# Designing a minibinder against a DUF86 protein

The target is a DUF86 domain-containing protein from Cyanophyceae. Its binding site is largely helical and is met here by a three-helix, 72-residue minibinder.

Target sequence: MTKRSLLEYLDDILETIADIETFTDAVDFNQFQQNREKVLAVIKSIEILGEAVKKIPDEIREKHPQISWRSIAGMRDI

Starting binder: MSAEEKIIVILESLIIIQDRIGGVLRVIMNGEEDEEVIEEAEDKFNELKSGDGFDRLKRLIREVIAEEEDNQ

A model of the two together, with the target as the first chain:
């Protein structure tokens, strides 16, 4: 994996995390549950996050066997 | 913390976020009526937002990006 590819994946993850924060900010659970637009936006963001994490290269996986890579591989299955 | 250690923490934090918000979304989308299940989903939603979890994760990701740009 090139340095540029890692930076691109981290940028995508950062943007998506910021989106999730925005969609859940300033609402409690009941307000979130009743706001279908926010719920659907978060569903979409989780799908995007899962795809970005899936692009993390095998070289990084091989360096960090202590991480539960099976858990990360399931991230997009919401 | 080294850049490598920061990447590990980022990935672990993403697993936690996915677990919490995924559980919340399943309860909401399935229309669960079991009070215990709903309370568990509310707890996960509150845990997702508690403290500085999003801010810390974003800061950590930005630190790794900056370090990779500076060191190469």
């Amino acid at each position: 994996m090139t340095k540029r590819s890692l930076l691109e994946y981290l940028d995508d993850i950062l943007e998506t995390i910021a989106d999730i924060e925005t969609f859940t900010d300033a609402v409690d659970f009941n307000q979130f549950q009743q706001n279908r637009e926010k719920v659907l936006a978060v569903i979409k963001s989780i799908e995007i996050l899962g795809e970005a994490v899936k692009k993390i290269p095998d070289e990084i996986r091989e360096k960090h066997p202590q991480i539960s890579w099976r858990s990360i591989a399931g991230m997009r299955d919401i | 913390m080294s850049a490598e250690e920061k990447i590990i923490v980022i990935l672990e934090s993403l697993i936690i976020i996915q677990d919490r918000i995924g559980g919340v979304l399943r309860v909401i989308m399935n229309g669960e009526e079991d009070e215990e299940v709903i309370e568990e989903a509310e707890d996960k939603f509150n845990e997702l937002k508690s403290g500085d979890g999003f801010d810390r994760l974003k800061r950590l990701i930005r630190e790794v990006i900056a370090e990779e740009e500076d060191n190469q």

All structures and binding effects are computed estimates, still awaiting experiments. Each variant is built on, and compared with, the baseline: the best design so far. Target residues are marked "target"; all others are the binder's.

## Helix ends and the target F29 patch

What does S2T+E42R+E69K do? S2 has no steady contact, E42 rests on target F29, and E69 grazes target K3 and L7.

Result: Predicted binding is about unchanged. R42 adds a hydrogen bond to target N30, but the variant gains no evident advantage.

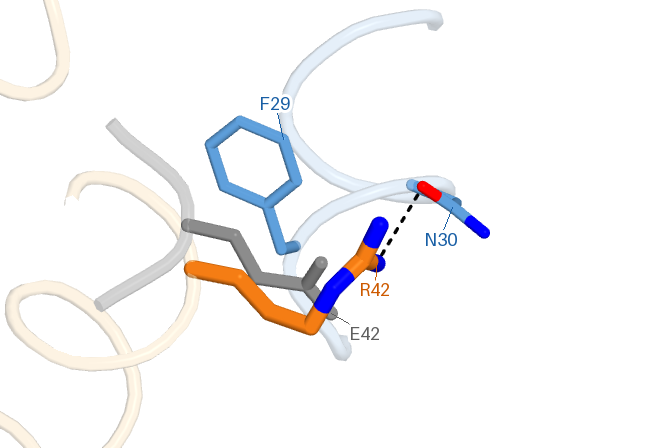
E42R beside target F29 and N30, with old side chains gray, new ones orange and target residues blue. In every panel, a dashed line is a polar contact in that particular model; a bond that most other predictions lack is treated as absent in the text.

How does L14Y+F45S+E68I+E69D fare? L14 touches target I13, I17 and L49; F45 covers target T24, V27, D28, F29 and F32; both glutamates lie near target K3 and L7.

Result: The modelled interaction gets weaker. Y14 trades target I13 for T16, and I68 adds packing, but little S45 probably leaves the aromatic patch underfilled.

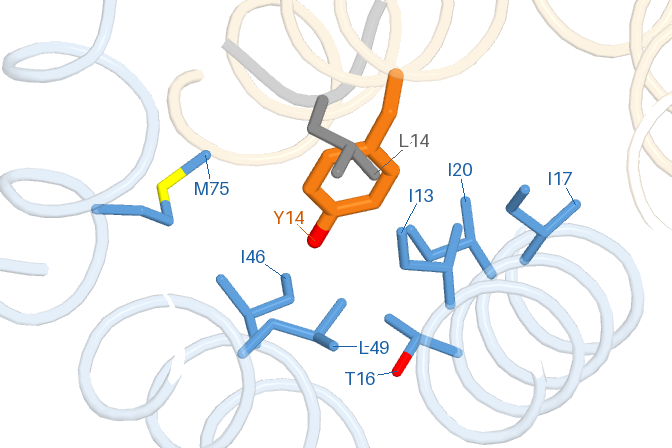
L14Y near target I13, T16, I17 and L49.

What about E4D+A41L+I65V+E68F? E4 hydrogen-bonds to target H64, A41 meets target F29, I65 touches target L7, L10 and D11, and E68 makes a backbone hydrogen bond to target K3.

Result: Predicted binding is much weaker. V65 loses target D11, F68 loses target K3, and I28 leaves target F29 and F32. The larger side chains may disturb the fit.

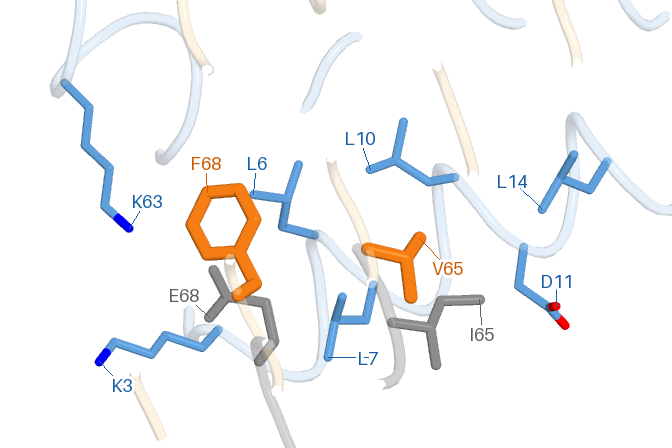
E68F and I65V near target K3, L7, L10 and D11.

Where does L14M+V24F+L25I+E68V lead? V24 and L25 share target F32, with L25 also reaching target V42, I43 and I78; L14 and E68 sit as before.

Result: The modelled interaction gets stronger, and this becomes the baseline. M14 trades target I17 for V53, F24 sets a ring against target F29 and F32, and V68 packs on target K3, L6 and L7, although I25 loses target I78. Better hydrophobic filling is plausible, with no substitution isolated.

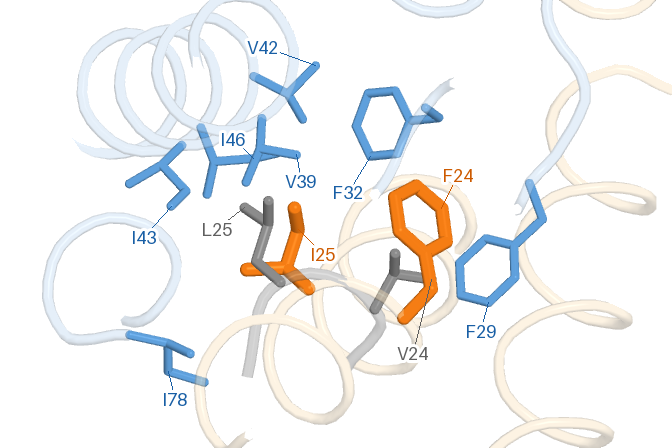
L25I and V24F near target F29, F32, V42 and I43.

## Along helices 1 and 3

What happens with Q18M+V68L+D70N? Q18 touches target M75, V68 covers target K3, L6 and L7, and D70 has no steady partner.

Result: Predicted binding holds roughly level, and the baseline stays. M18 reaches target I46, L49 and I72, perhaps offset by L11 losing target I72.

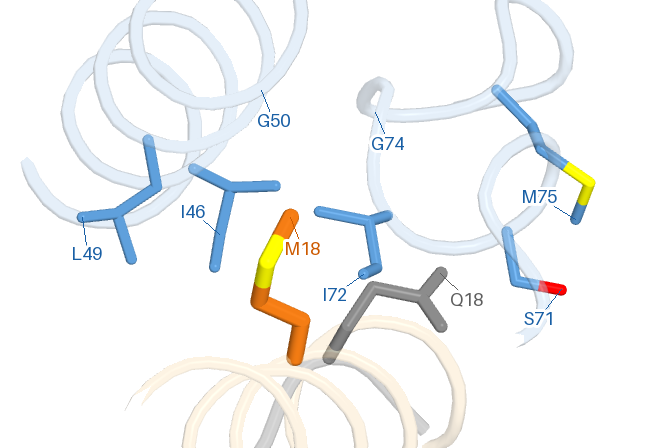
Q18M among target I46, L49, I72 and M75.

How does I7T+L11G+I21L+I38R compare? I7 now lacks steady contact, L11 nestles among target I56, I67, W69 and I72, I21 meets target I20, V42 and I46, and I38 grazes target F29.

Result: The modelled interaction gets far weaker. R38 hydrogen-bonds to target Q33, but L21 loses target V42. Glycine at 11 probably empties a hydrophobic pocket and loosens the helix.

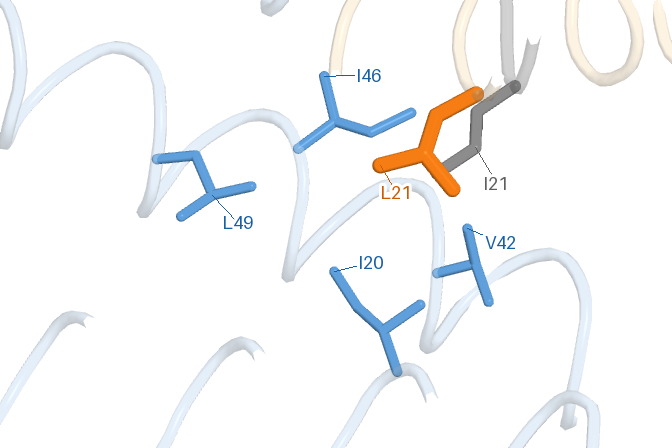
I21L near target I20, V42 and I46.

What follows from K49Q+L57M+R62E? K49 packs on target T24 and hydrogen-bonds to the backbone of target T24 and V27; L57 touches target I17, and R62 target L14.

Result: Predicted binding is weaker. Q49 retains the hydrogen bonds without the packing, and E62 only grazes target L14, suggesting that the old side chains' long carbon stems are useful.

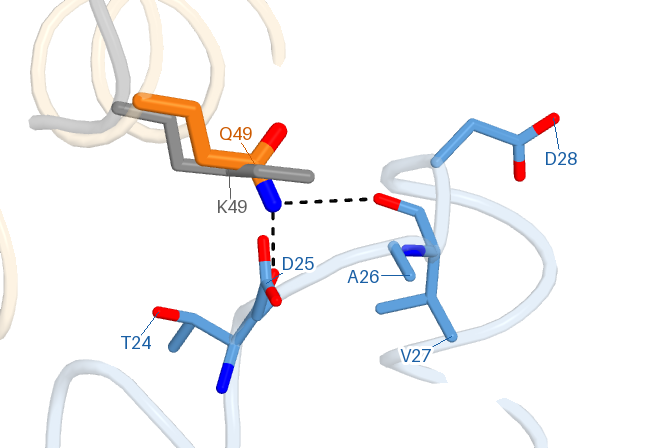
K49Q beside target T24 and V27.

## Around target V39 and E21

What does I28L+L57Y+K58Q change? I28 contacts target F29, F32, Q33 and V39; L57 meets target I17; K58 touches target L14 and A18 and forms a salt bridge with target E21.

Result: The modelled interaction weakens sharply. L28 misses target V39, Y57 hardly reaches target I17, and Q58 replaces the salt bridge with a hydrogen bond. Each loss could contribute.

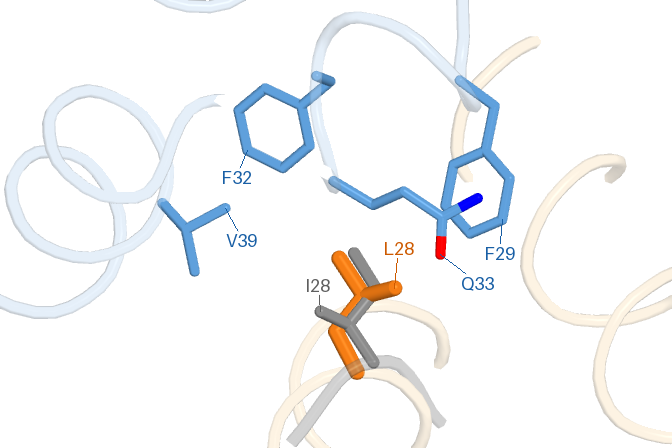
I28L near target F29, F32, Q33 and V39.

And I28L+K49G+F54Y+E69K? I28 and K49 sit as above, F54 covers target I17, I20 and E21, and E69 touches target L7.

Result: Predicted binding is weaker. Y54 and K69 keep their partners, but G49 loses steady contact and L28 again misses target V39, hinting that isoleucine's branching fits better.

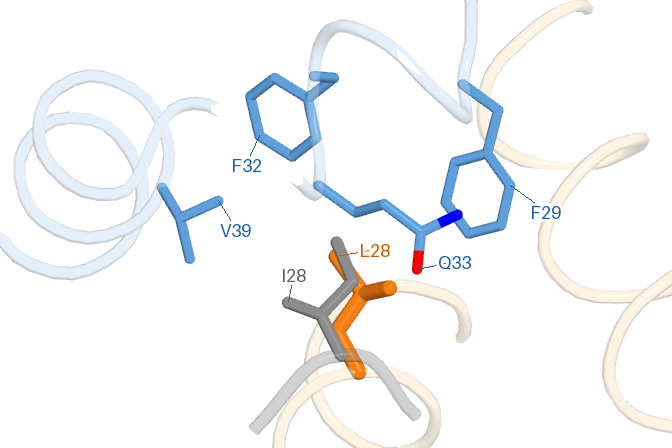
I28L beside target F32 and V39.

How does L11I+I28R+K58F perform? L11 fills the pocket at target W69, I28 reaches target V39, and K58 pairs with target E21.

Result: A much weaker interaction is modelled. I11 loses target I72, R28 retains only target Q33, and F58 cannot form a salt bridge. Charge at 28 and its absence at 58 both look mismatched.

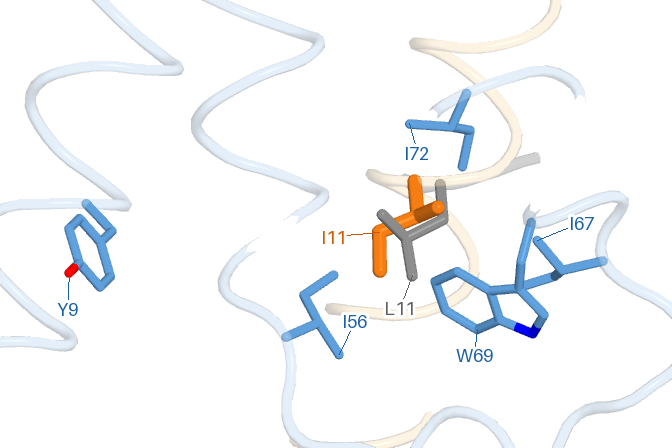
L11I near target I56, I67, W69 and I72.

## Facing target L10, I13 and I17

What comes of E42L+L57I+I61A+V64P? E42 touches target F29, L57 target I17, I61 target L10 and L14, and V64 target L10.

Result: Predicted binding is far weaker, and the binder's placement is too uncertain to assign contacts. Proline may disrupt helix 3, while alanine offers less packing surface.

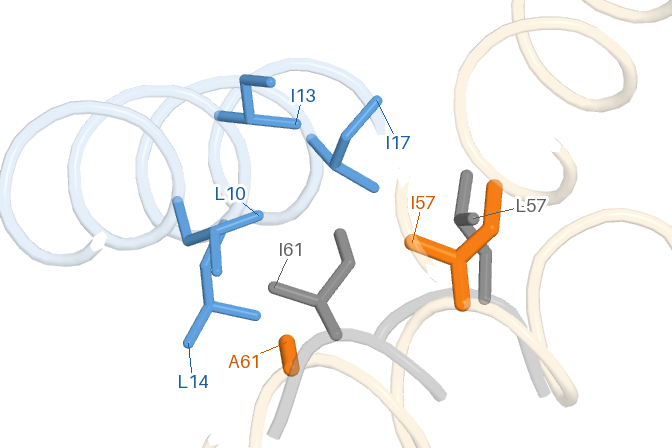
I61A and L57I, laid onto the earlier design's pose, near target L10, L14 and I17.

What of L11F+M14K+F45L+K58E? L11 sits by target W69, M14 meets target I13, L49 and V53, F45 covers the target F29 patch, and K58 pairs with target E21.

Result: The modelled interaction gets much weaker, again without a reliable binding position. Possible causes include burying K14's charge and setting E58 against acidic target E21.

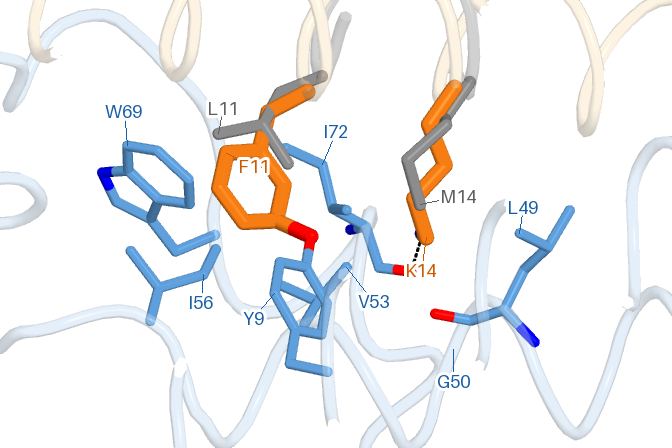
L11F and M14K near target L49, V53, W69 and I72.

## Target T24, I72 and their neighbors

What does I15V+I25L+K49L bring? I15 touches target I72, I25 meets target F32, V42 and I43, and K49 packs and hydrogen-bonds at target T24.

Result: Predicted binding is stronger, making this the baseline. V15 adds target S68, L25 regains target I78, and L49 keeps the packing on target T24. Its lost hydrogen bonds appear dispensable in this combination.

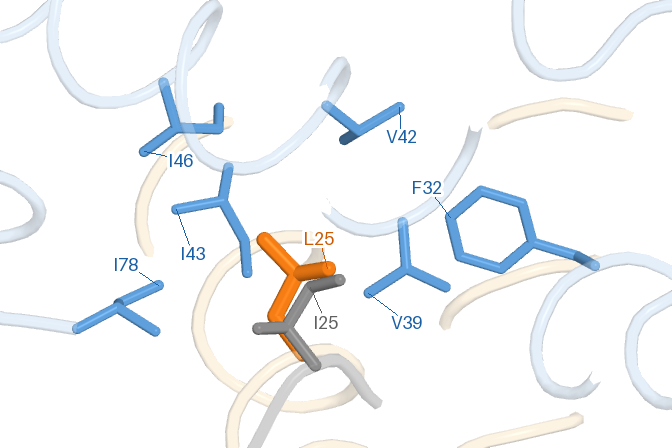
I25L near target F32, V42, I43 and I78.

How does Q18G+R26E+E42I+L49F fare? Q18 now hydrogen-bonds to the backbone of target I46 and I72; R26 touches target M75, E42 target F29, and L49 target T24.

Result: The modelled interaction gets far weaker. Although F49 adds target I20, G18 loses the hydrogen bonds and E26 disengages, probably leaving target M75 poorly covered.

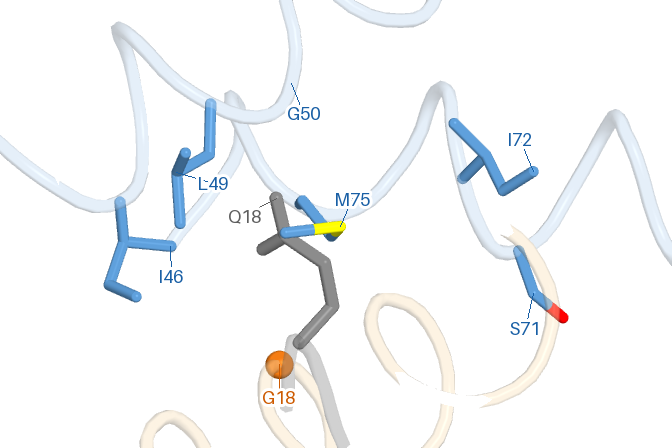
Q18G near target I46, I72 and M75.

What happens with E4T+L25M+A41I+F45A? E4 pairs with target K63 and H64, L25 reaches target I78, and A41 and F45 flank target F29.

Result: Predicted binding is much weaker. M25 keeps its partners, but T4 and I41 lose steady contact, and A45 retains only target F29. Losing the ring and the salt bridge likely matters.

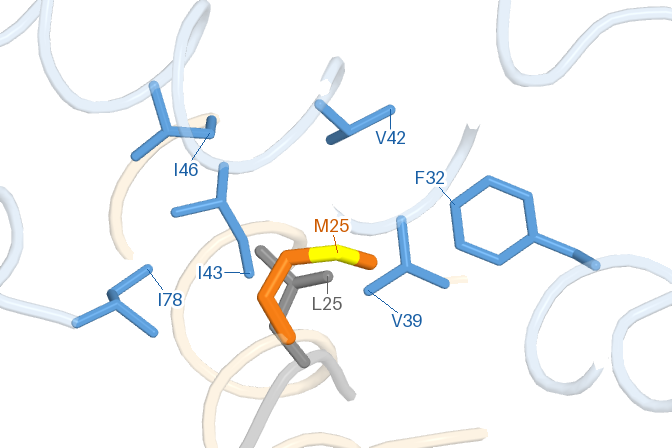
L25M near target F32, V42, I43 and I78.

What about I10T+F54M+K58R+E69N? I10 touches target L10, F54 and K58 both meet target I17 and E21, and E69 rests on target L7.

Result: The modelled interaction weakens greatly. T10 disengages and N69 makes only glancing contact, yet M54 still packs and R58 keeps the salt bridge. The contacts do not fully explain so large a drop.

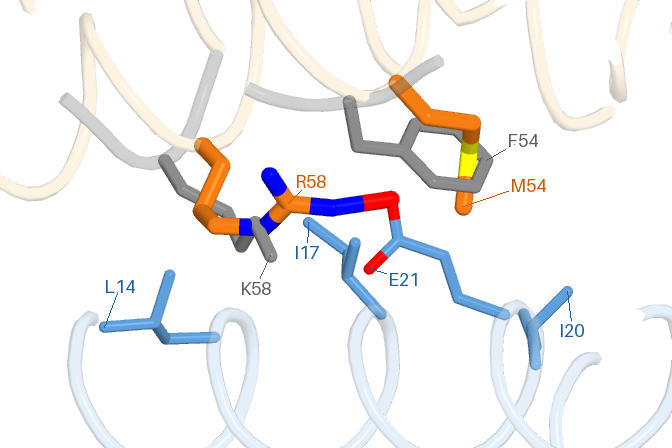
F54M and K58R near target L14, I17, I20 and E21.

## What the target wants

The best design carries L14M+I15V+V24F+K49L+E68V, with position 25 back to leucine. Its predicted binding is far stronger than the starting binder's, and its interface is modelled with confidence.

Final binder: MSAEEKIIVILESMVIIQDRIGGFLRVIMNGEEDEEVIEEAEDKFNELLSGDGFDRLKRLIREVIAEVEDNQ

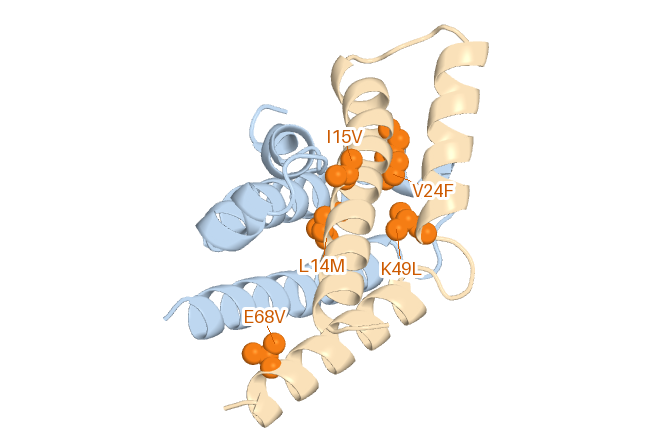
The final complex, target pale blue and binder pale orange, with changed side chains as orange spheres.

The predictions favor a long, closely fitted hydrophobic face, though grouped substitutions leave individual roles inferred. L11, M14 and V15 pack around target I72. F24, L25, I28 and F45 supply aromatic and branched side chains around target F32, with L49 covering target T24. F54, I61, V64, I65 and V68 follow the target's first helix.

The favored polar partners are acidic E4 for target K63 and H64, basic K58 for target E21, and Q18 for the target backbone, although methionine appears tolerated at 18. The predictions argue against shrinking 11, 18, 45 or 61, placing charge at 14 or 28, removing the positive charge at 58, and putting proline in helix 3.